# Minibinder variants against an actinomycete acylphosphatase

Target, an acylphosphatase from Actinomycetes (possibly one domain of it): MPAPTARPPLVTSRVRALVSGDVQGVGYRWFVRGLAAELGLAGSATNLPDGRVEVVLEGPDDAVAAAVTALTGPGAPGAPRDVDQQTEAPRGDADFRTG

Starting minibinder, 94 residues: SDVENWTPGDIRRLLERLRALMEEVARRVLRAARAEGISDRDALEQIREFKAGIARASSLRALKNIADALEDEDDRDDPVAYVMHMLRKRLAAR

Predicted complex (target, then binder):
């Protein structure tokens, strides 16, 4: 049997992003869920009472960075205007939820 | 609940549940599309794309979370709004 190839540990990151703009009632949470599924990320997308959407994304660092960029990208429904993001310690989340 | 322990019957029930939930989204998209003067053909094409995106889910856990989201009262309108967004975007690009 060939020996397994050693790989460096994946850098796991977790980001909490508060997305402002016309982002509620426009399909934005469903857009984020699809994005997370495509990039293999866990987390959540939650409508906040102040009109923002709170997005949490956890997984490989490069995939999280790509997802955050896409939050205001051309595929996003509505009119996201601003993202206020904060890095957090990974929690080991395994799925994606909406709320 | 714990998808790692699901039987083939549990998986089948999830898929049946997903089919019913996606059919409900389809009905609501068709209603919304007609209200905007969008043809059934264009709406059904976009609904097919939505279903294909769900079918590409990478795990049973992802499919279960999708079914839960489609059934959640607070999230119920979000997939309809998303499909309508994508439909309008595609039509505007013609």
């Amino acid at each position: 049997m060939p020996a397994p190839t050693a790989r460096p540990p994946l850098v796991t990151s977790r980001v909490r992003a508060l997305v402002s703009g016309d982002v509620q009632g426009v399909g934005y949470r469903w857009f984020v869920r699809g994005l997370a599924a495509e990039l293999g990320l866990a987390g959540s997308a939650t409508n906040l009472p102040d009109g923002r959407v709170e997005v949490v994304l956890e997984g490989p660092d490069d995939a999280v960075a790509a997802a955050v960029t896409a939050l205001t990208g051309p595929g996003a429904p509505g009119a996201p205007r601003d993202v206020d993001q904060q890095t957090e310690a990974p929690r080991g989340d395994a799925d994606f939820r909406t709320g | 609940s714990d998808v790692e322990n699901w039987t083939p019957g549990d998986i089948r029930r999830l898929l049946e549940r997903l089919r019913a939930l996606m059919e409900e989204v389809a009905r609501r998209v068709l209603r919304a599309a007609r209200a905007e003067g969008i043809s059934d053909r264009d709406a059904l094409e976009q609904i097919r794309e939505f279903k294909a995106g769900i079918a590409r889910a990478s795990s049973l856990r992802a499919l279960k979370n999708i079914a839960d989201a489609l059934e959640d009262e607070d999230d119920r309108d979000d997939p309809v709004a998303y499909v309508m967004h994508m439909l309008r975007k595609r039509l505007a690009a013609r």

The site centred on the target helix bearing Arg29, Trp30, Phe31 and Arg33, flanked by the Val26–Gly27 loop, the Pro77 loop and the segment around Phe96. All structures and outcomes here were predicted computationally, and none was checked by experiment. Each design carried mutations in the binder and was compared with the template, the best design up to that point.

## 1. N65F and Y82I

Binder Asn65, in helix 3, hydrogen-bonded to the target's Phe96 backbone, while Tyr82, in helix 4, lay against target Gly27, Trp30 and Phe31. The design was predicted to bind far worse and had no reliable pose. Losing either the hydrogen bond or the aromatic packing could have been responsible.

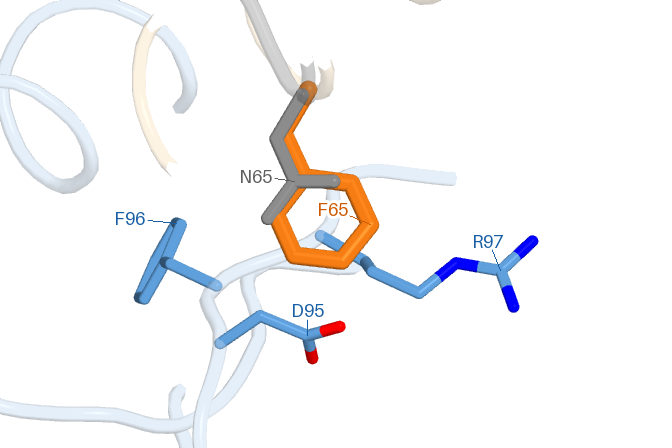
N65F laid onto the template's pose, with the old side chain gray, the new one orange and target Asp95, Phe96 and Arg97 blue. Only one of the repeated predictions is pictured each time, with dashes for its possible hydrogen bonds; the text counts only contacts that most of the models share.

## 2. F50I and A69L

Binder Phe50, in helix 2, rested on target Trp30; Ala69, in helix 3, only grazed target Trp30 and Thr98. Predicted affinity decreased. Leu69 reached target Arg33 and Thr98, but Ile50 made no lasting contact, and interactions with target Asp95 and Gly27 were lost elsewhere. Either mutation may have unsettled the fit.

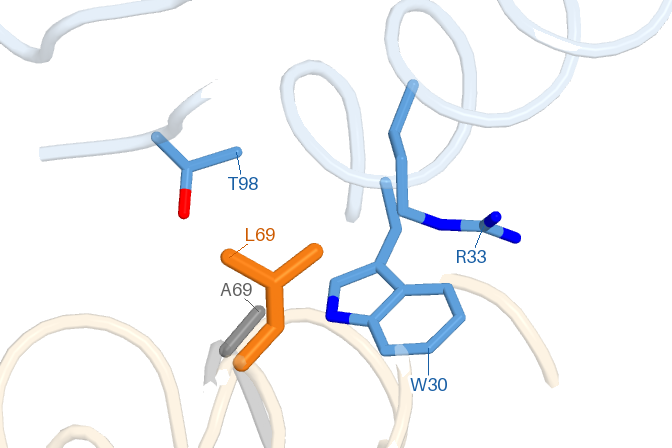
A69L with target Trp30, Arg33 and Thr98.

## 3. A81Y

Ala81, in binder helix 4, touched target Val26. The predicted effect was neutral, and the template stayed. Tyrosine also reached target Gly25, suggesting a position with spare room but little to gain.

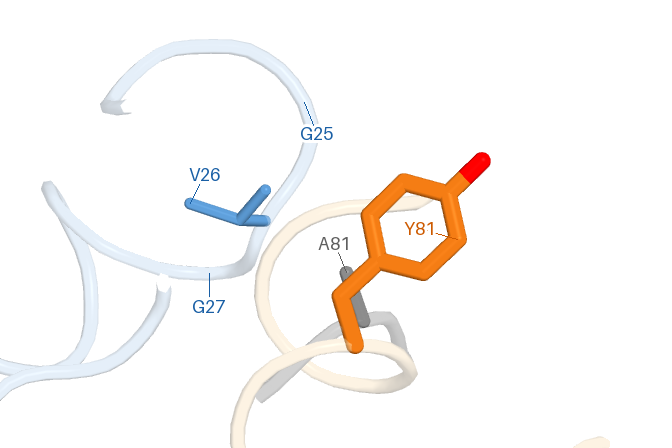
A81Y with target Gly25, Val26 and Gly27.

## 4. Y82V

This mutation removed the binder ring covering target Gly27, Trp30 and Phe31. Predicted affinity decreased sharply, and no dependable pose emerged. Valine was probably too short to span that surface.

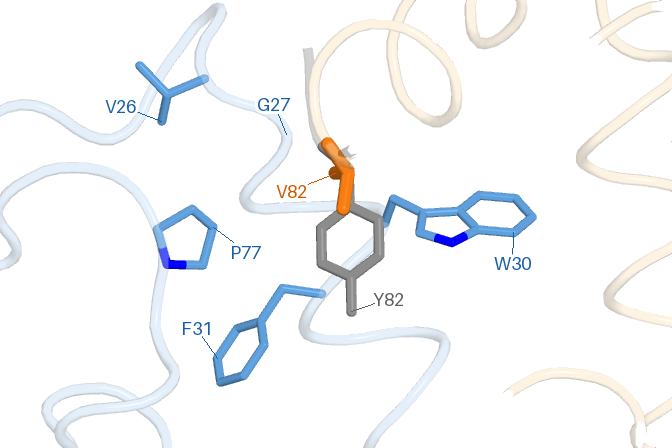
Y82V with target Gly27, Trp30, Phe31 and Pro77.

## 5. H85L

His85, in binder helix 4, sat against target Pro77. The mutation was predicted to be harmful. Leucine kept that contact, but binder Tyr82 lost touch with target Gly27. A purely nonpolar side chain may have suited these target loops less well.

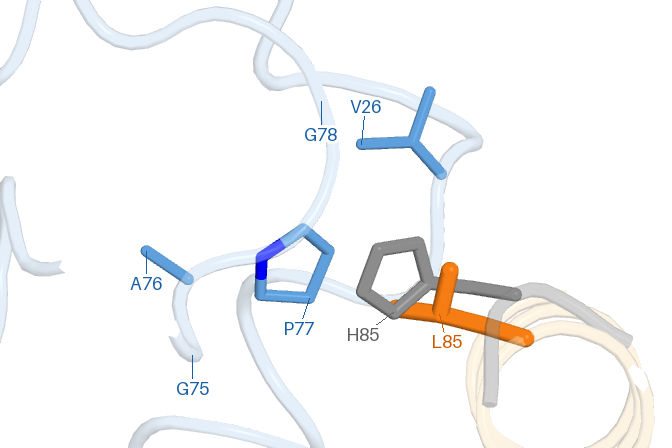
H85L with target Val26 and the Pro77 loop.

## 6. D78K

Asp78, in binder helix 4, formed a salt bridge with target Arg29 and lay against target Gly27, hydrogen-bonding to its backbone. The design was predicted to bind better and became the template.

Lys78 contacted target Arg29, despite their like charges, as well as Trp30 and Thr98. The pose shifted: binder Arg56 gained a salt bridge to target Glu38, and binder Ser58 a backbone hydrogen bond to target Ala37. Binder Arg61 and Ala81 lost their packing, and binder Asp75 its bridge to Arg29. The gain plausibly reflected the new pose more than lysine's own chemistry.

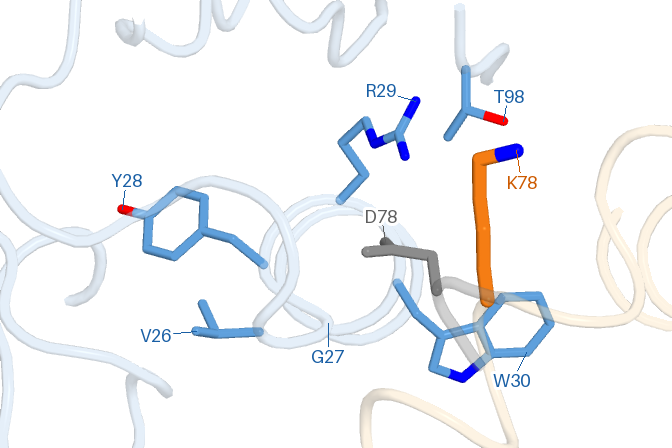
D78K with target Gly27, Arg29, Trp30 and Thr98.

## 7. I66V and Y82I

Binder Ile66, in helix 3, contacted target Trp30 and Ala37, while Tyr82 now covered target Pro77 alongside Gly27, Trp30 and Phe31. The predicted effect was strongly negative, leaving the pose uncertain. Given design 4, losing tyrosine could have sufficed; the part played by I66V remained unknown.

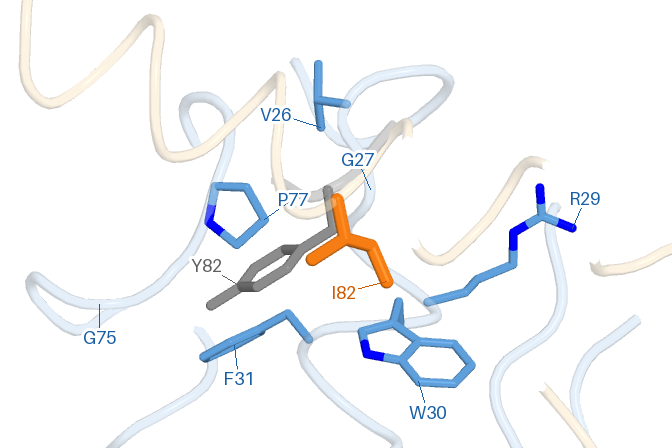
Y82I laid onto the template's pose, with target Gly27, Trp30, Phe31 and Pro77.

## 8. P79A and H85T

In binder helix 4, Pro79 touched target Trp30, and His85 met target Val26, Pro77 and Gly78, hydrogen-bonding to the Gly78 backbone. Predicted affinity increased, and both mutations were carried forward.

Ala79 still touched Trp30, although binder Lys78 no longer did. Thr85 lay against Val26 and Pro77 and hydrogen-bonded to the Val26 backbone. Alanine may have eased the helix geometry, or threonine may have fitted better between the loops; neither was tried alone.

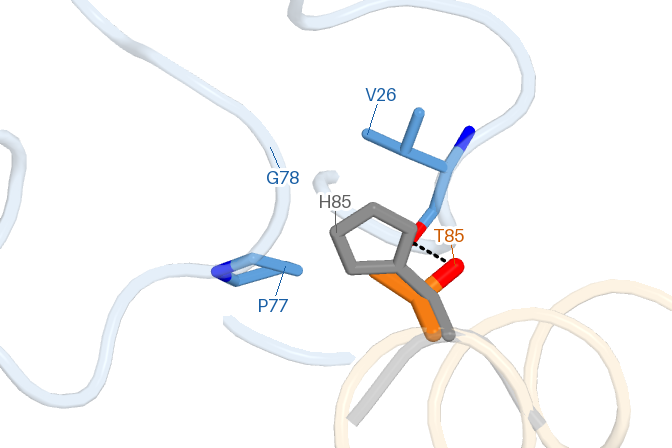
H85T with target Val26, Pro77 and Gly78.

## 9. M86R

Met86, in binder helix 4, leaned on target Gly75 and Pro77. The design was predicted to bind worse. Arginine traded that packing for a hydrogen bond to the Gly75 backbone, and binder Lys89 lost its bond to the target's Ala76 backbone. Nonpolar contact with the proline seemed more valuable.

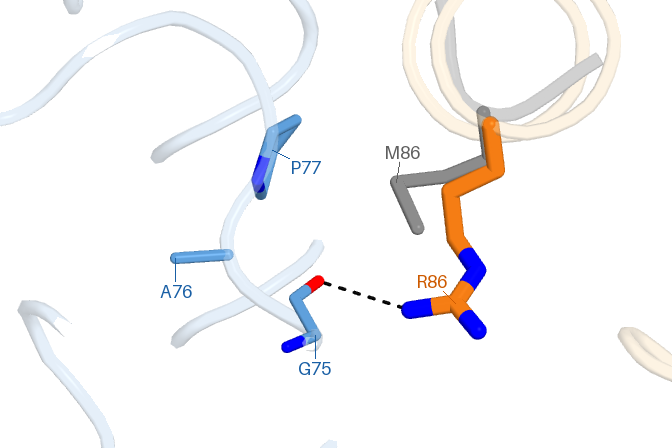
M86R with target Gly75, Ala76 and Pro77.

## 10. K78W and A81T

Binder Lys78 lay along target Arg29 and Thr98, while Ala81 only brushed target Val26 and Gly27. The pair was predicted to be harmless but no better, and was not kept. Tryptophan retained both contacts without the like charge, and threonine met Val26 and Gly27 more fully. The contacts did not explain why this brought no gain.

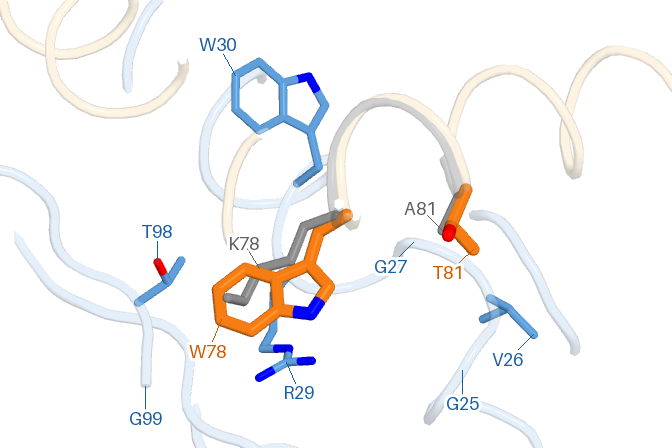
K78W and A81T with target Val26, Gly27, Arg29 and Thr98.

## 11. R56Y

Arg56, in binder helix 2, lay against target Glu38 in a salt bridge. The mutation was predicted to be very harmful. Tyrosine still touched Glu38 but could not pair with its charge. Binder Asn65 also exchanged its hydrogen bonds to target Arg33 and Phe96 for one to Asp95, suggesting that the bridge had helped hold the pose.

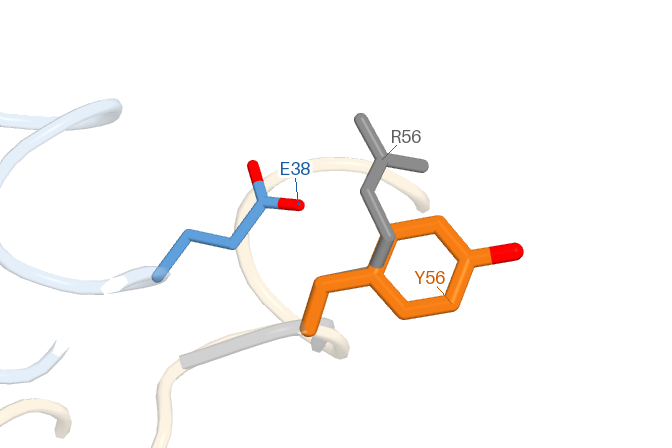
R56Y with target Glu38.

## 12. A79L

The methyl group of binder Ala79 sat against target Trp30. With leucine, predicted affinity decreased greatly, and the binder could not be placed reliably. A space that accepted proline and alanine was probably too tight for it.

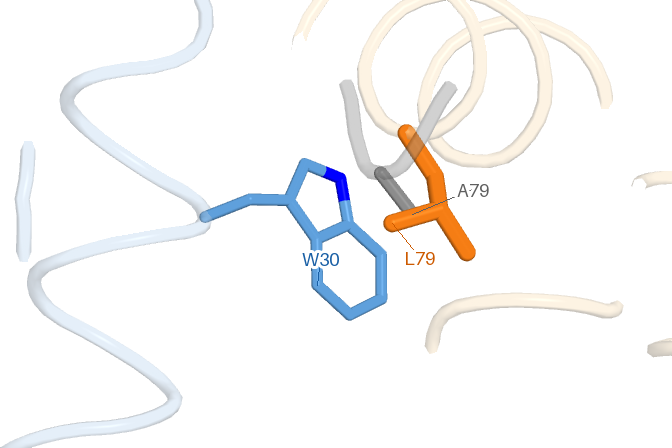
A79L with target Trp30.

## 13. A69W and A81V

Binder Ala69 contacted target Trp30 and Arg33, whereas Ala81 scarcely reached target Val26 and Gly27. This design was predicted to bind much worse. Val81 touched Val26, but Trp69 kept only Arg33; binder Ile66 left Trp30, and Asn65 switched partners as in design 11. Crowding at position 69 was the likelier cause, since position 81 had tolerated larger residues.

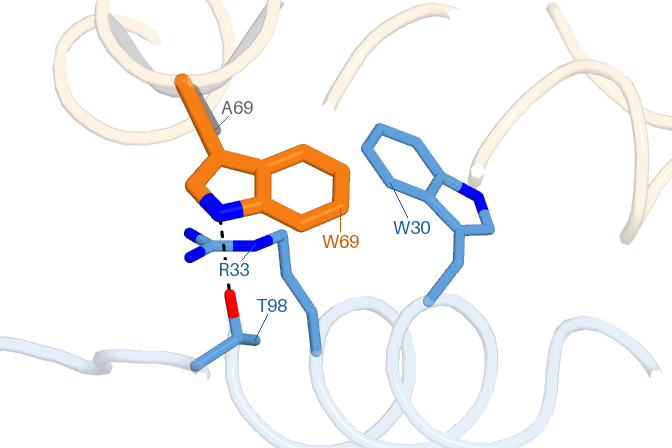
A69W with target Trp30, Arg33 and Thr98.

## 14. D75H

Asp75, in binder helix 4, made a salt bridge with target Arg33 and a hydrogen bond to target Thr98. The predicted effect was large and negative. Histidine kept the hydrogen bond but not the bridge, pointing to the negative charge as the important feature.

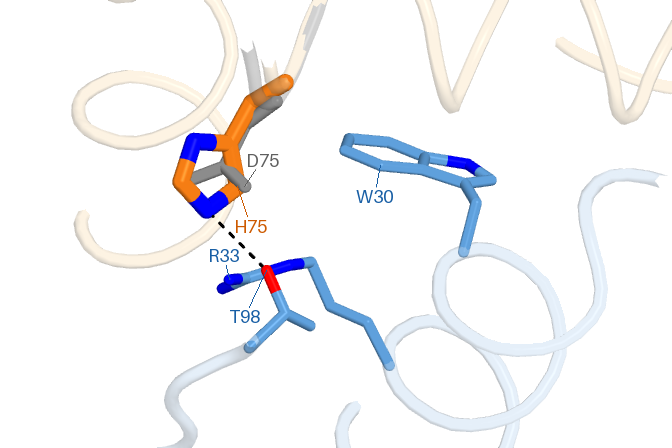
D75H with target Trp30, Arg33 and Thr98.

## 15. K78D

This mutation returned binder Lys78, which touched target Thr98 and the like-charged Arg29, to aspartate. It was predicted to be helpful and entered the template. Asp78 contacted target Gly27, formed a salt bridge with Arg29 and hydrogen-bonded to the target's Trp30 backbone.

The opposite swap had also been favored in design 6, but positions 79 and 85 had since changed. Here aspartate paired with Arg29 while the contacts to target Ala37 and Glu38 persisted, which may explain the reversal.

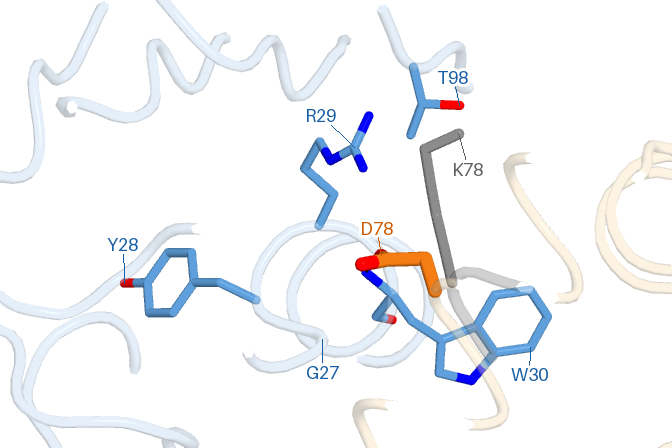
K78D with target Gly27, Arg29, Trp30 and Thr98.

## 16. D78E

Binder Asp78, engaged with target Gly27, Arg29 and Trp30, was lengthened by one methylene. Predicted affinity was essentially unchanged, so aspartate stayed. Glutamate preserved the salt bridge and hydrogen-bonded to the backbone of target Tyr28 and Arg29. Either acid apparently suited the start of this target helix.

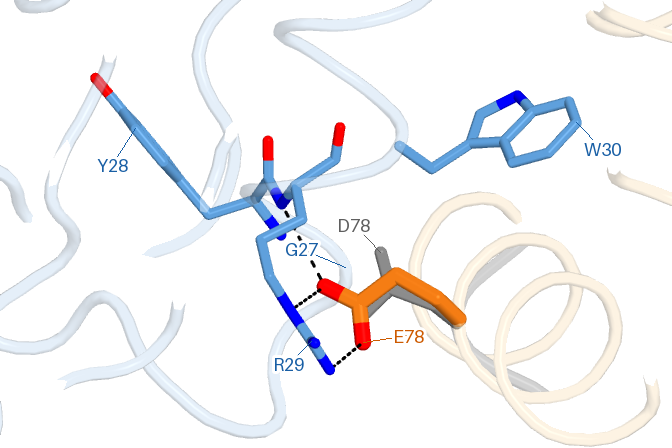
D78E with target Gly27, Tyr28, Arg29 and Trp30.

## The best design and what the target favored

Design 15 was the best overall: SDVENWTPGDIRRLLERLRALMEEVARRVLRAARAEGISDRDALEQIREFKAGIARASSLRALKNIADALEDEDDRDDAVAYVMTMLRKRLAAR

It differed from the start only by P79A and H85T, yet was predicted to bind far better, with a confidently modelled interface.

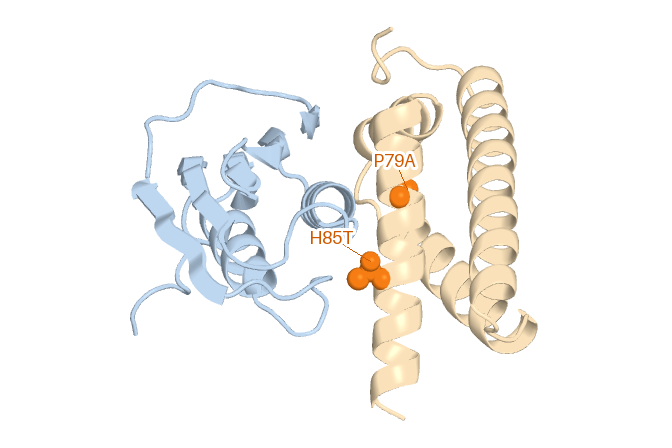
The final complex, with the target pale blue, the binder pale orange and side chains that differ from the start as orange spheres.

The predictions favored a nonpolar enclosure for target Trp30, built from binder Phe50, Ile66, Ala69, Leu70, Ala79 and Tyr82. They supported an aromatic ring at 82 and small residues at 79 and probably 69. Against the target loops, they favored methionine over arginine at 86 and, at least alongside Ala79, a small polar threonine at 85.

Around this core, the preferred design paired charges: binder Arg56 with target Glu38, binder Asp75 with target Arg33, and either acid at 78 with target Arg29, though that last preference depended on context. Binder Asn65 added hydrogen bonds whose value was never isolated, and position 81 appeared tolerant. The clearest changes to avoid were short branched residues at 82, added bulk beside Trp30, and loss of charge at 56 or 75.